# Antibody substitutions against an Alteraurantiacibacter buctensis globin

The binder, an antibody Fv, covers a surface of two helical stretches and a short loop on a globin family profile domain-containing protein from Alteraurantiacibacter buctensis. Structures and binding effects alike come from computational prediction, not measurement. Residues are numbered sequentially along each chain, not by an antibody scheme.

Target: MASRMHHYLYSTPDTFPQHRNLGVSDKTAGVVAQSLSLLKDHRQGISSAMKRYVGRSDSADGVPMIFDMLFDYAPSLSGYANNLPDPGEIQRRHMALGITSQTYSLFGDGLGAILRDVLGAQATPALISAWGDTYWAIVRLITQSSPQQ

Starting design: VH: EVQLQESGPSLVKPSQTLSLTCSVTGDSIINNIWSWIRKFPGNKLEYMGYISFDGSANYHPSLKSRISITRDTSKNQYYLQLNSVTTEDTATYYCASLGPFVWGAGTTVTVSS VL: DIVLTQSPATLSVTPGDSVSLSCRASQSIKKHLHWYQQKSHESPRLLIKYSTELASGIPSRFSGSGSGTDFTLSINSVETEDFGMYFCQQNSRPPLTFGGGTKLEIK

Computed backbone of the complex, before any changes:
């Protein structure tokens, strides 16, 4: 039986895993789900290191919000989500905080190196690849979504 | 709480394959990175390798030609195979979760004719 | 390979003494240095993670310091249960490596 969903903001068939709405593979979704607690345990270190990487402008203030976005979507990849985050609302919130396409590009470009730096040997190639692929899939979703009423 | 327990033979003859099992309780093995470590007589520790979230493995270069680390997620176990053993492979073998290591109880393996 | 050099190899002390154990890395491992204690016939036990963080259940007389290449484990007022082997371990990048150990023994 498909997992129980309280609200659907998008038409998602019960027989499809939630990660397919993002266009990520089953393997990627699995690795993200299996390593989510590791990233959460190191969130402060990862966020601080990413802020230093991005840190030329107002973009650094958006780094925690981008991590909130990642951690809001990660449960949906495992099929645990009772509802999906609204990509239009996330986009509007990020724009209000000065998060731009350049912010997303800098964050994405730095993500692998920052994870290796903070997590050391726990940042295996599989973890780096899965979180990178997931990040860009989410960014594509929120930057390509149309405002809805 | 995660617990690790090694099992396998205590005596292996030279040129044979050493095969060990690590049984994990308290969590699913898909949720971590799992390692094999050994301690030689004389208290020298050697990291042997790990198996990652996706089932891929990484090995110490000195062992790469004769080591294999695999897992069976349905049994919640992961395995060490070390081929072509010699008396220099006599050690206490530990399974451990990666970083920082949470260690199993250890199993002593003697390689002798 | 990242080489970890521990010194001294053996440290003989009386209970109540305060001691420092050294671990030096051949190249920077930032804070990816962990300390383990191993008593006779036991598995290694985590003492300090990430150079400075005390592991759960470890007495506060243990502390760690350092970053980059030079690391120290300190024991304030050694107790009788502290005698045994101490190993540092780098978790920065494969192959993961251990120091040669320091034996803490009763004088």
């Amino acid at each position: 039986m498909a997992s129980r969903m309280h609200h659907y903001l998008y038409s998602t068939p019960d027989t499809f895993p939630q990660h397919r709405n993002l266009g990520v593979s089953d393997k990627t979704a699995g690795v993200v789900a299996q390593s989510l607690s590791l990233l959460k345990d190191h969130r402060q270190g990862i966020s601080s290191a990413m802020k230093r990487y991005v840190g030329r402008s107002d973009s650094a203030d958006g780094v925690p919000m981008i991590f909130d976005m990642l951690f809001d979507y990660a449960p949906s990849l495992s099929g645990y989500a009772n509802n999906l985050p609204d990509p239009g609302e996330i986009q509007r919130r990020h724009m209000a905080l000065g998060i731009t396409s350049q912010t997303y590009s800098l964050f994405g470009d730095g993500l692998g190196a920052i994870l290796r730096d903070v997590l050391g040997a726990q940042a295996t190639p599989a973890l780096i690849s899965a979180w990178g692929d997931t990040y860009w899939a989410i960014v594509r979703l929120i930057t390509q979504s149309s405002p809805q009423q | 709480e995660v617990q690790l327990q090694e099992s396998g033979p205590s005596l292996v003859k030279p040129s044979q394959t050493l095969s060990l099992t690590c049984s994990v309780t308290g969590d699913s093995i898909i949720n971590n990175i799992w390692s094999w470590i050994r301690k030689f007589p004389g208290n020298k520790l050697e990291y042997m390798g790990y198996i990652s979230f996706d089932g891929s493995a990484n090995y110490h270069p000195s062992l790469k030609s004769r080591i294999s680390i695999t897992r069976d997620t349905s049994k919640n176990q992961y395995y060490l195979q070390l081929n072509s053993v010699t008396t220099e492979d006599t050690a206490t073998y530990y399974c451990a979760s990666l970083g920082p290591f949470v260690w199993g109880a250890g199993t002593t393996v003697t390689v002798s004719s | 390979d990242i080489v970890l050099t521990q010194s001294p190899a053996t440290l003989s002390v009386t209970p109540g003494d305060s001691v420092s154990l050294s671990c030096r890395a051949s190249q920077s491992i930032k804070k990816h240095l962990h300390w383990y204690q191993q008593k006779s016939h036991e598995s290694p036990r985590l003492l300090i993670k990430y150079s400075t963080e005390l592991a759960s259940g470890i007495p506060s007389r243990f502390s760690g310091s350092g970053s980059g290449t030079d690391f120290t484990l300190s024991i304030n007022s050694v107790e009788t249960e502290d005698f045994g082997m101490y190993f540092c371990q780098q978790n920065s990048r494969p192959p993961l490596t251990f120091g040669g150990g320091t034996k803490l023994e009763i004088k």

The heavy chain lies against target K27, V31, Q34 and S35. The light chain meets target H42 and D117, and both chains surround the target loop running from G120 to T124. Each mutant is built from, and compared with, the best design so far.

## Heavy-chain Y50→M + light-chain H32→L

Heavy-chain Y50 rests against target T124. Light-chain H32 hydrogen-bonds to the target's D117 backbone and contacts L119 and G120.

The mutant is predicted to bind worse. The methionine only grazes target A121 and T124, and the leucine keeps just G120. Flat rings probably cover this surface better than aliphatic side chains.

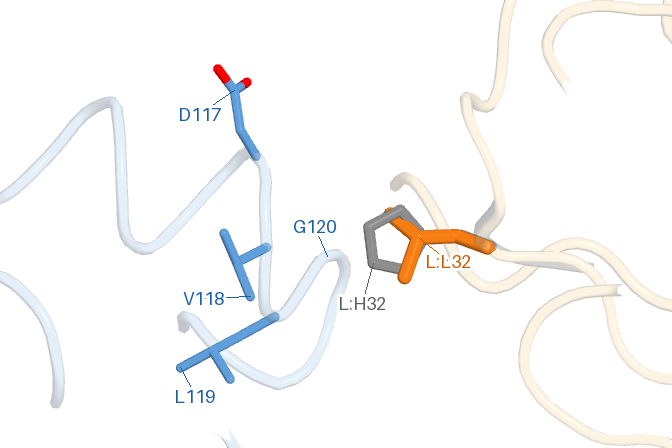
Light-chain H32→L beside target D117 to G120, with the old side chain gray, the new one orange and target residues blue. The close-ups each come from a single predicted structure, whose polar contacts are dashed; only those that persist from model to model count as bonds in the text.

## Heavy-chain N31→Q + light-chain H32→F + N91→S + L96→W

Heavy-chain N31 skims target Q34, and light-chain H32 lies along target D117, L119 and G120. Light-chain N91 and L96 meet target A121, through a backbone hydrogen bond and packing respectively.

These substitutions are expected to reduce affinity sharply, and no reliable complex emerges. Tryptophan may crowd target A121, though its effect is not isolated.

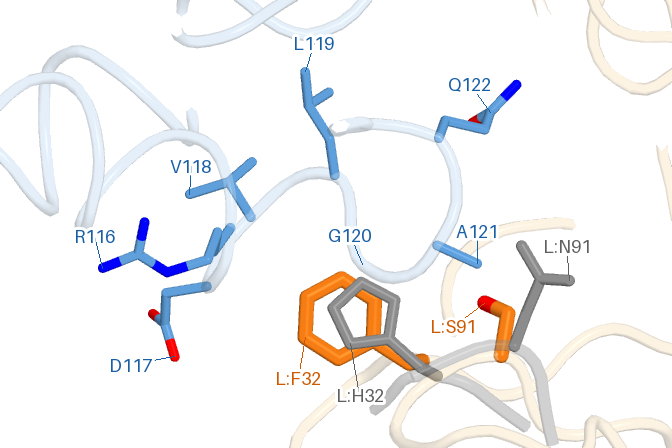
Light-chain H32→F + N91→S with target R116 to Q122.

## Heavy-chain I33→G + S52→T + G99→N + light-chain S92→F

Heavy-chain I33 contacts target Q122 and T124, S52 hydrogen-bonds to T124, and the G99 backbone bonds to Q122. Light-chain S92 pairs backbone to backbone with target A121.

Predicted binding is far worse, with placement uncertain. All four positions hold the target loop, so several supports may be disturbed together.

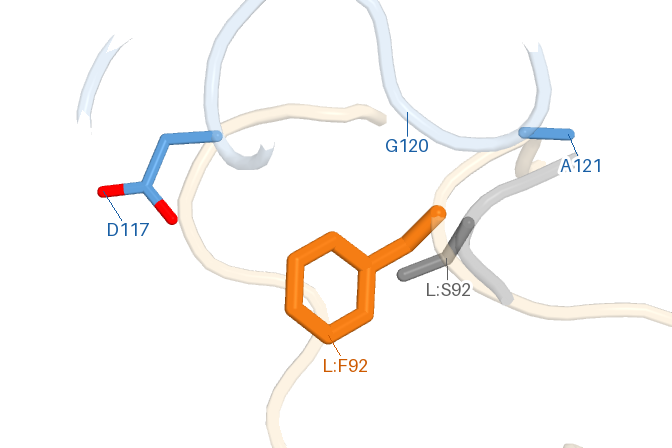
Light-chain S92→F near target D117, G120 and A121.

## Heavy-chain I30→K + G99→L

Heavy-chain I30 leans on target Q34, while G99 makes its backbone hydrogen bond to target Q122.

The pair is predicted to bind much worse and has no trustworthy pose. Glycine permits close approaches and backbone angles that leucine may not, but the lysine could also contribute.

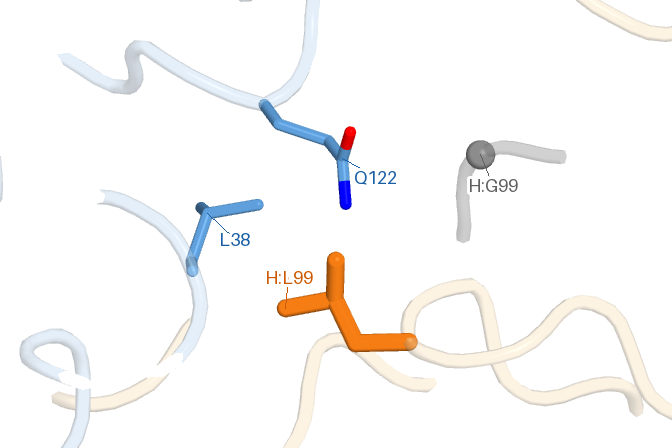
Heavy-chain G99→L, overlaid on the earlier pose, with target L38 and Q122.

## Heavy-chain F53→L + light-chain K30→A

Heavy-chain F53 spans target V31, Q34 and S35. Light-chain K30 forms a salt bridge with target D117.

Expected affinity falls steeply, and the binding geometry is unresolved. Removing a ring on one side of the site and a charge on the other plausibly loosens both chains.

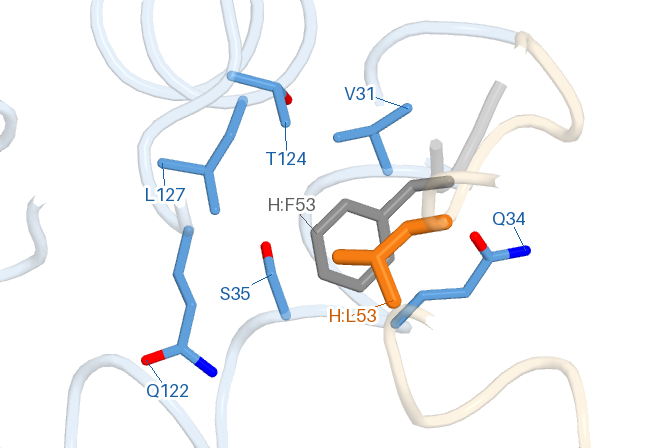
Heavy-chain F53→L among target V31, Q34, S35, Q122, T124 and L127.

## Heavy-chain I30→F + F53→N

Heavy-chain I30 and F53 both touch target Q34, and F53 extends to V31 and S35.

This mutant is predicted to bind far worse, without a dependable pose. Small, polar asparagine probably covers the helix poorly, and a ring at heavy-chain position 30 does not appear to compensate.

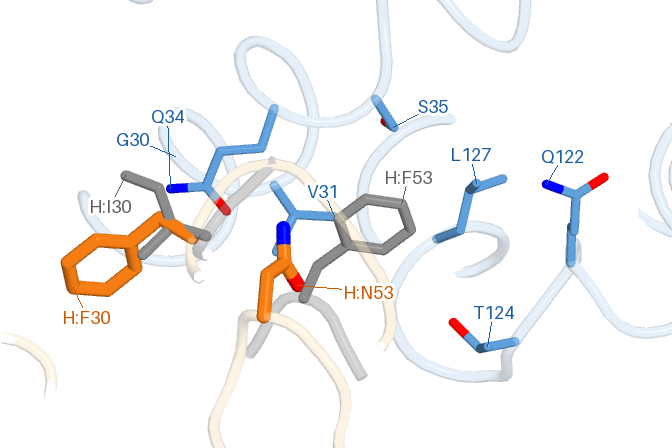
Heavy-chain I30→F + F53→N, overlaid on the earlier pose, near target V31, Q34 and S35.

## Heavy-chain S52→D + D54→G + L98→M + light-chain S92→G

Heavy-chain S52 hydrogen-bonds to target T124, D54 forms a salt bridge with K27 and touches A126, and L98 contacts A121 and Q122. Light-chain S92 bonds to the target's A121 backbone.

Predicted binding is about unchanged, so the starting design stays. Heavy-chain D52 touches target T124 without a hydrogen bond, M98 keeps only A121, and both glycines make marginal contact. Light-chain P94 gains packing on target A121. The salt bridge to target K27 seems dispensable here, although the contacts do not explain why so many losses are tolerated.

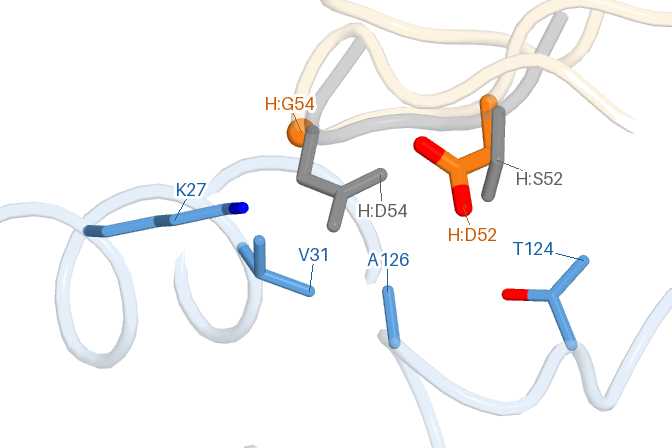
Heavy-chain S52→D + D54→G with target K27, V31, T124 and A126.

## Heavy-chain I33→L + D54→E + L98→E + light-chain P94→M

Heavy-chain I33 and L98 share target Q122, touching T124 and A121 respectively, and D54 pairs with target K27. Light-chain P94 brushes target A121.

The set is expected to reduce affinity greatly and yields no credible complex. Burying a glutamate near target A121 is one possible cost.

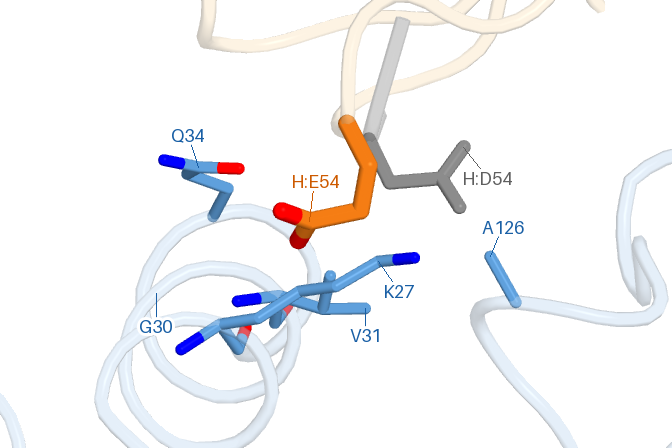
Heavy-chain D54→E, overlaid on the earlier pose, near target K27, V31 and A126.

## Heavy-chain I30→Q + L98→Y + G99→L + light-chain N91→F

Heavy-chain I30 contacts target Q34. Heavy-chain L98 and G99 and light-chain N91 enclose target A121 and Q122.

Binding is predicted to be much worse, and the pose is unsettled. Three larger side chains may leave the target loop too little room.

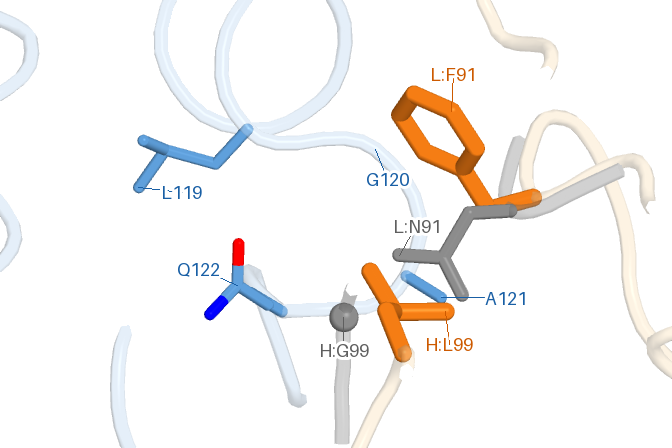
Heavy-chain G99→L + light-chain N91→F, overlaid on the earlier pose, with target L119 to Q122.

## Heavy-chain F53→S + D54→W

Heavy-chain F53 covers target V31, Q34 and S35, and its neighbor D54 meets target K27 and A126.

A large loss of affinity is expected, with no reliable placement. Since heavy-chain D54→G was tolerated in another combination, the missing phenylalanine or the bulky tryptophan is a likelier cause than the lost charge.

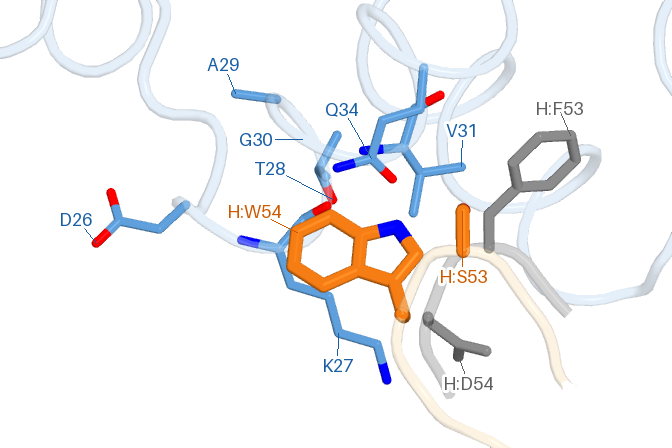
Heavy-chain F53→S + D54→W, overlaid on the earlier pose, beside target D26 to V31 and Q34.

## Heavy-chain S52→Q + D54→E + light-chain H32→T + Y50→N

Heavy-chain S52 and D54 make polar contacts with target T124 and K27. Light-chain H32 bonds to the target's D117 backbone, and light-chain Y50 to H42 and Q122.

The mutant is predicted to bind far worse and cannot be positioned with confidence. The shorter light-chain side chains may fall short of the surface that the rings reach.

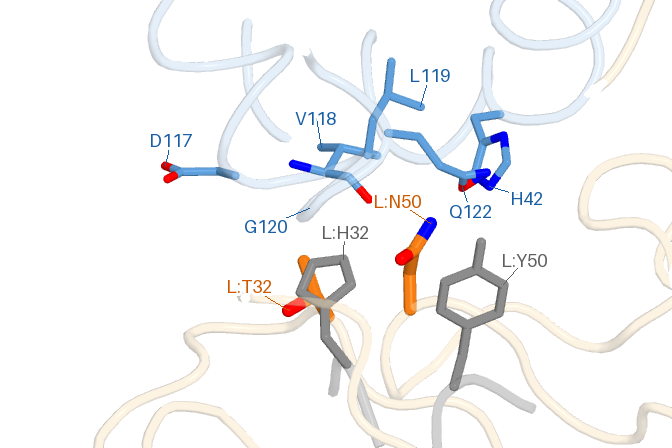
Light-chain H32→T + Y50→N with target H42, D117 to G120 and Q122.

## Heavy-chain I30→H + F53→L + L98→T + light-chain H32→T

Heavy-chain I30 and F53 sit on the target helix around Q34, and L98 on target A121 and Q122. Light-chain H32 contacts target D117, L119 and G120.

Expected affinity drops heavily, leaving the complex uncertain. Three side chains shrink, probably thinning the packing across the site.

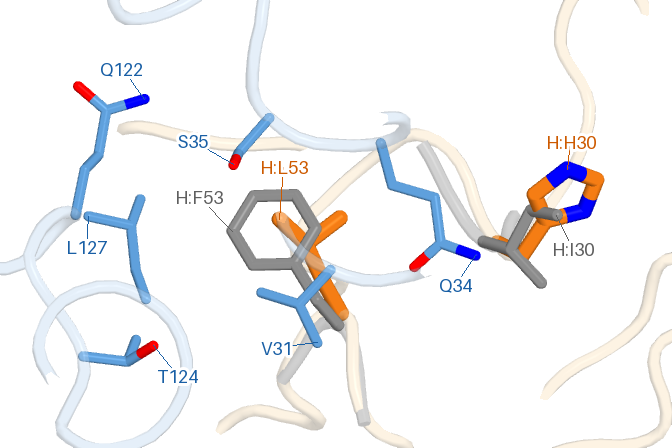
Heavy-chain I30→H + F53→L, overlaid on the earlier pose, near target V31, Q34, S35 and L127.

## Heavy-chain F53→Y + D54→V + light-chain Y50→W + P94→A

Heavy-chain F53 and D54 cover the target helix from K27 to S35. Light-chain Y50 hydrogen-bonds to target H42 and Q122, and P94 grazes A121.

Although both aromatic positions stay aromatic, the mutant is predicted to bind much worse, with no convincing pose. Exact ring shape and hydroxyl placement may matter, but the other two substitutions cloud that inference.

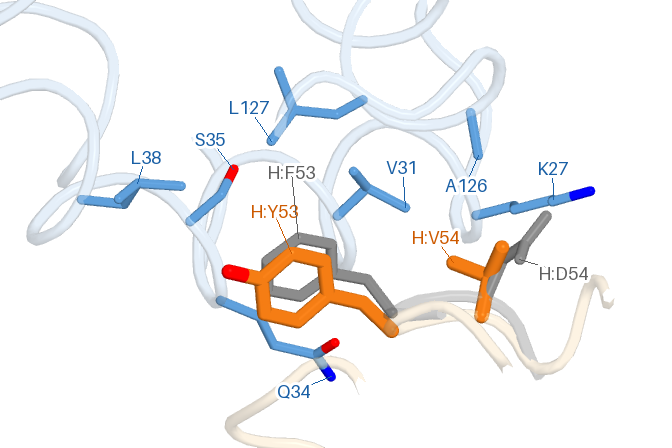
Heavy-chain F53→Y + D54→V near target K27, V31, Q34, S35, A126 and L127.

## Heavy-chain I30→T + S52→D + light-chain H32→F + S51→A

Heavy-chain I30 touches target Q34, and S52 hydrogen-bonds to target T124. Light-chain H32 bonds to the target's D117 backbone and contacts L119 and G120, while S51 has no steady contact.

This combination is expected to enhance affinity and becomes the best design so far. Heavy-chain T30 keeps target Q34. Heavy-chain D52 keeps the bond to target T124 and adds packing and a hydrogen bond to the A126 backbone, a good partner for a carboxylate. Light-chain F32 gives up histidine's hydrogen bond but spreads over target V118, L119 and G120. Light-chain A51 remains out of steady contact.

Light-chain K30, Y50 and L96 lose packing on target D117, H42 and A121 respectively. The new polar bond and hydrophobic cover probably outweigh this. However, S52→D and H32→F each appeared earlier without a gain, so neither earns the credit alone.

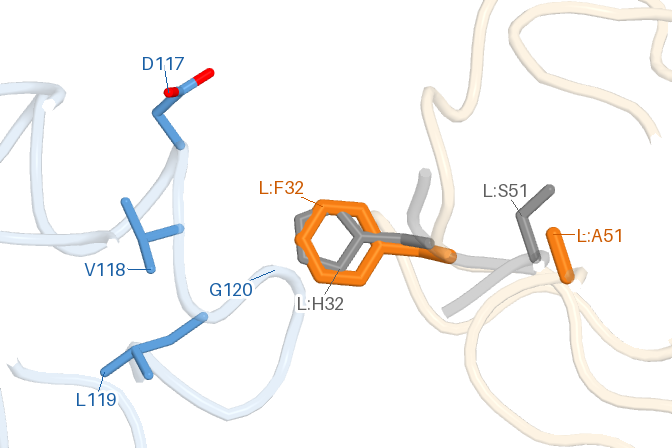
Light-chain H32→F + S51→A with target D117 to G120.

## Heavy-chain Y50→I + L98→R + light-chain Y50→R + P94→Y

Heavy-chain Y50 rests on target T124, and L98 on A121 and Q122. Light-chain Y50 hydrogen-bonds to target Q122, and P94 skims A121.

The mutant is predicted to bind far worse, and its docking is unreliable. Two arginines may be hard to accommodate around an uncharged loop, especially with both tyrosines gone.

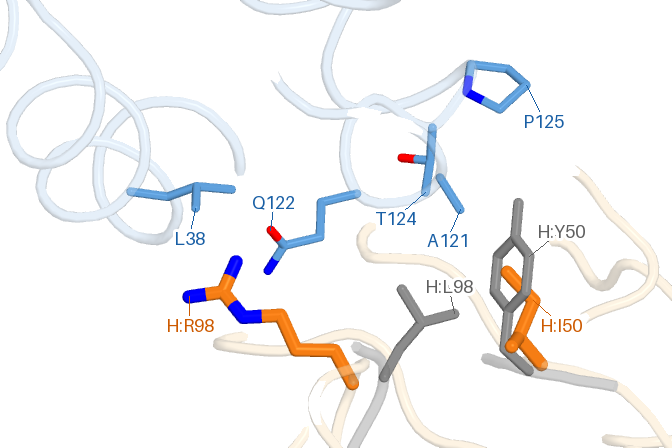
Heavy-chain Y50→I + L98→R near target A121, Q122, T124 and P125.

## Heavy-chain F53→V + light-chain F32→V

Heavy-chain F53 now contacts target L127 as well as V31, Q34 and S35. Light-chain F32 covers target V118 to G120.

The two valines are expected to reduce affinity markedly. Heavy-chain V53 keeps only target V31, and light-chain V32 only G120. The heavy chain also loses its salt bridge to target K27 and packing by T30 and I33, while light-chain K30 and Y50 gain some contacts. Hydrophobicity without a ring's breadth seems insufficient.

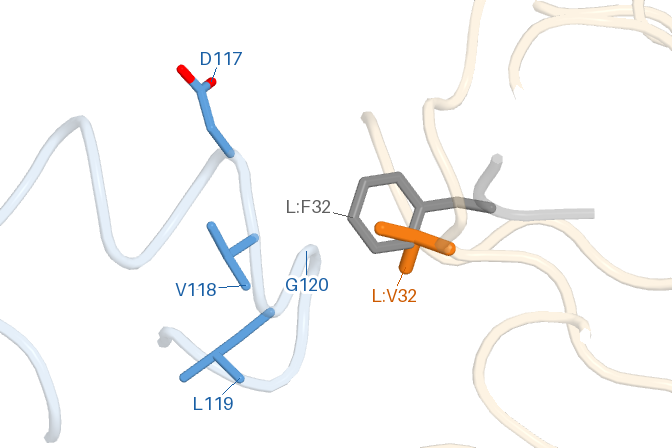
Light-chain F32→V beside target D117 to G120.

## Heavy-chain F101→M + light-chain S92→K

Heavy-chain F101 has no steady target contact. Light-chain S92 makes a backbone hydrogen bond with target A121.

This mutant is predicted to bind better, and both substitutions are kept. Light-chain K92 retains the backbone bond, and heavy-chain M101 still makes no steady contact. Light-chain P94 gains packing on target A121, while heavy-chain L98 loses Q122. These small shifts do not clearly explain the gain.

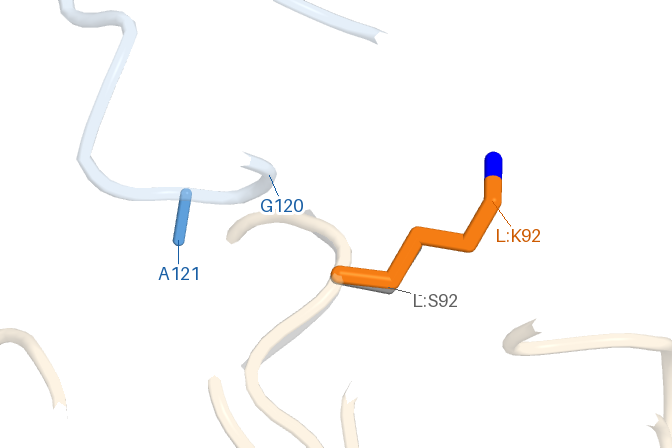
Light-chain S92→K with target G120 and A121.

## The best design overall

The best design carries heavy-chain I30→T + S52→D + F101→M and light-chain H32→F + S51→A + S92→K. It is predicted to bind far better than the start, with a confidently modelled interface.

Final design: VH: EVQLQESGPSLVKPSQTLSLTCSVTGDSITNNIWSWIRKFPGNKLEYMGYIDFDGSANYHPSLKSRISITRDTSKNQYYLQLNSVTTEDTATYYCASLGPMVWGAGTTVTVSS VL: DIVLTQSPATLSVTPGDSVSLSCRASQSIKKFLHWYQQKSHESPRLLIKYATELASGIPSRFSGSGSGTDFTLSINSVETEDFGMYFCQQNKRPPLTFGGGTKLEIK

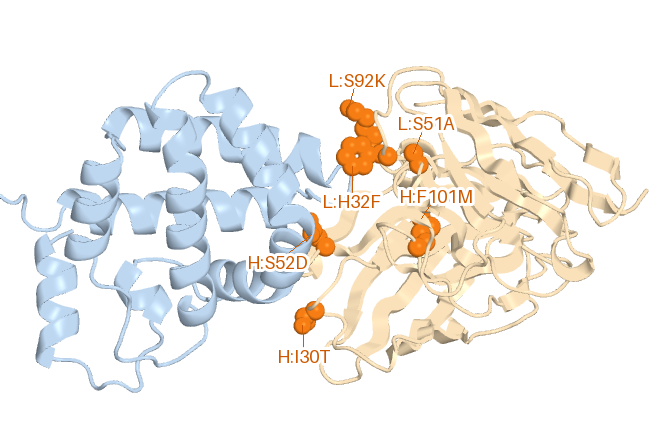
The final complex, with the target pale blue, the binder pale orange and side chains that differ from the start as orange spheres.

## What this target wants from a binder

The predictions favor a phenylalanine on each flank of the target loop: heavy-chain F53 over target V31, Q34, S35 and L127, and light-chain F32 over target D117 to G120.

At the loop, they favor backbone hydrogen bonds from light-chain positions 91 and 92 to target A121, with nonpolar packing from heavy-chain I33, Y50 and L98 and light-chain P94. The preferred polar partners are heavy-chain D52 for target T124 and the A126 backbone, light-chain Y50 for target H42 and Q122, and light-chain K30 for target D117. Heavy-chain D54 pairs with target K27 but appears less essential.

The predictions disfavor replacing heavy-chain F53 or G99, putting a small aliphatic or polar residue at light-chain position 32, and adding a charge or a ring at heavy-chain position 98. Every mutant changes several residues, so these preferences are inferred from combinations.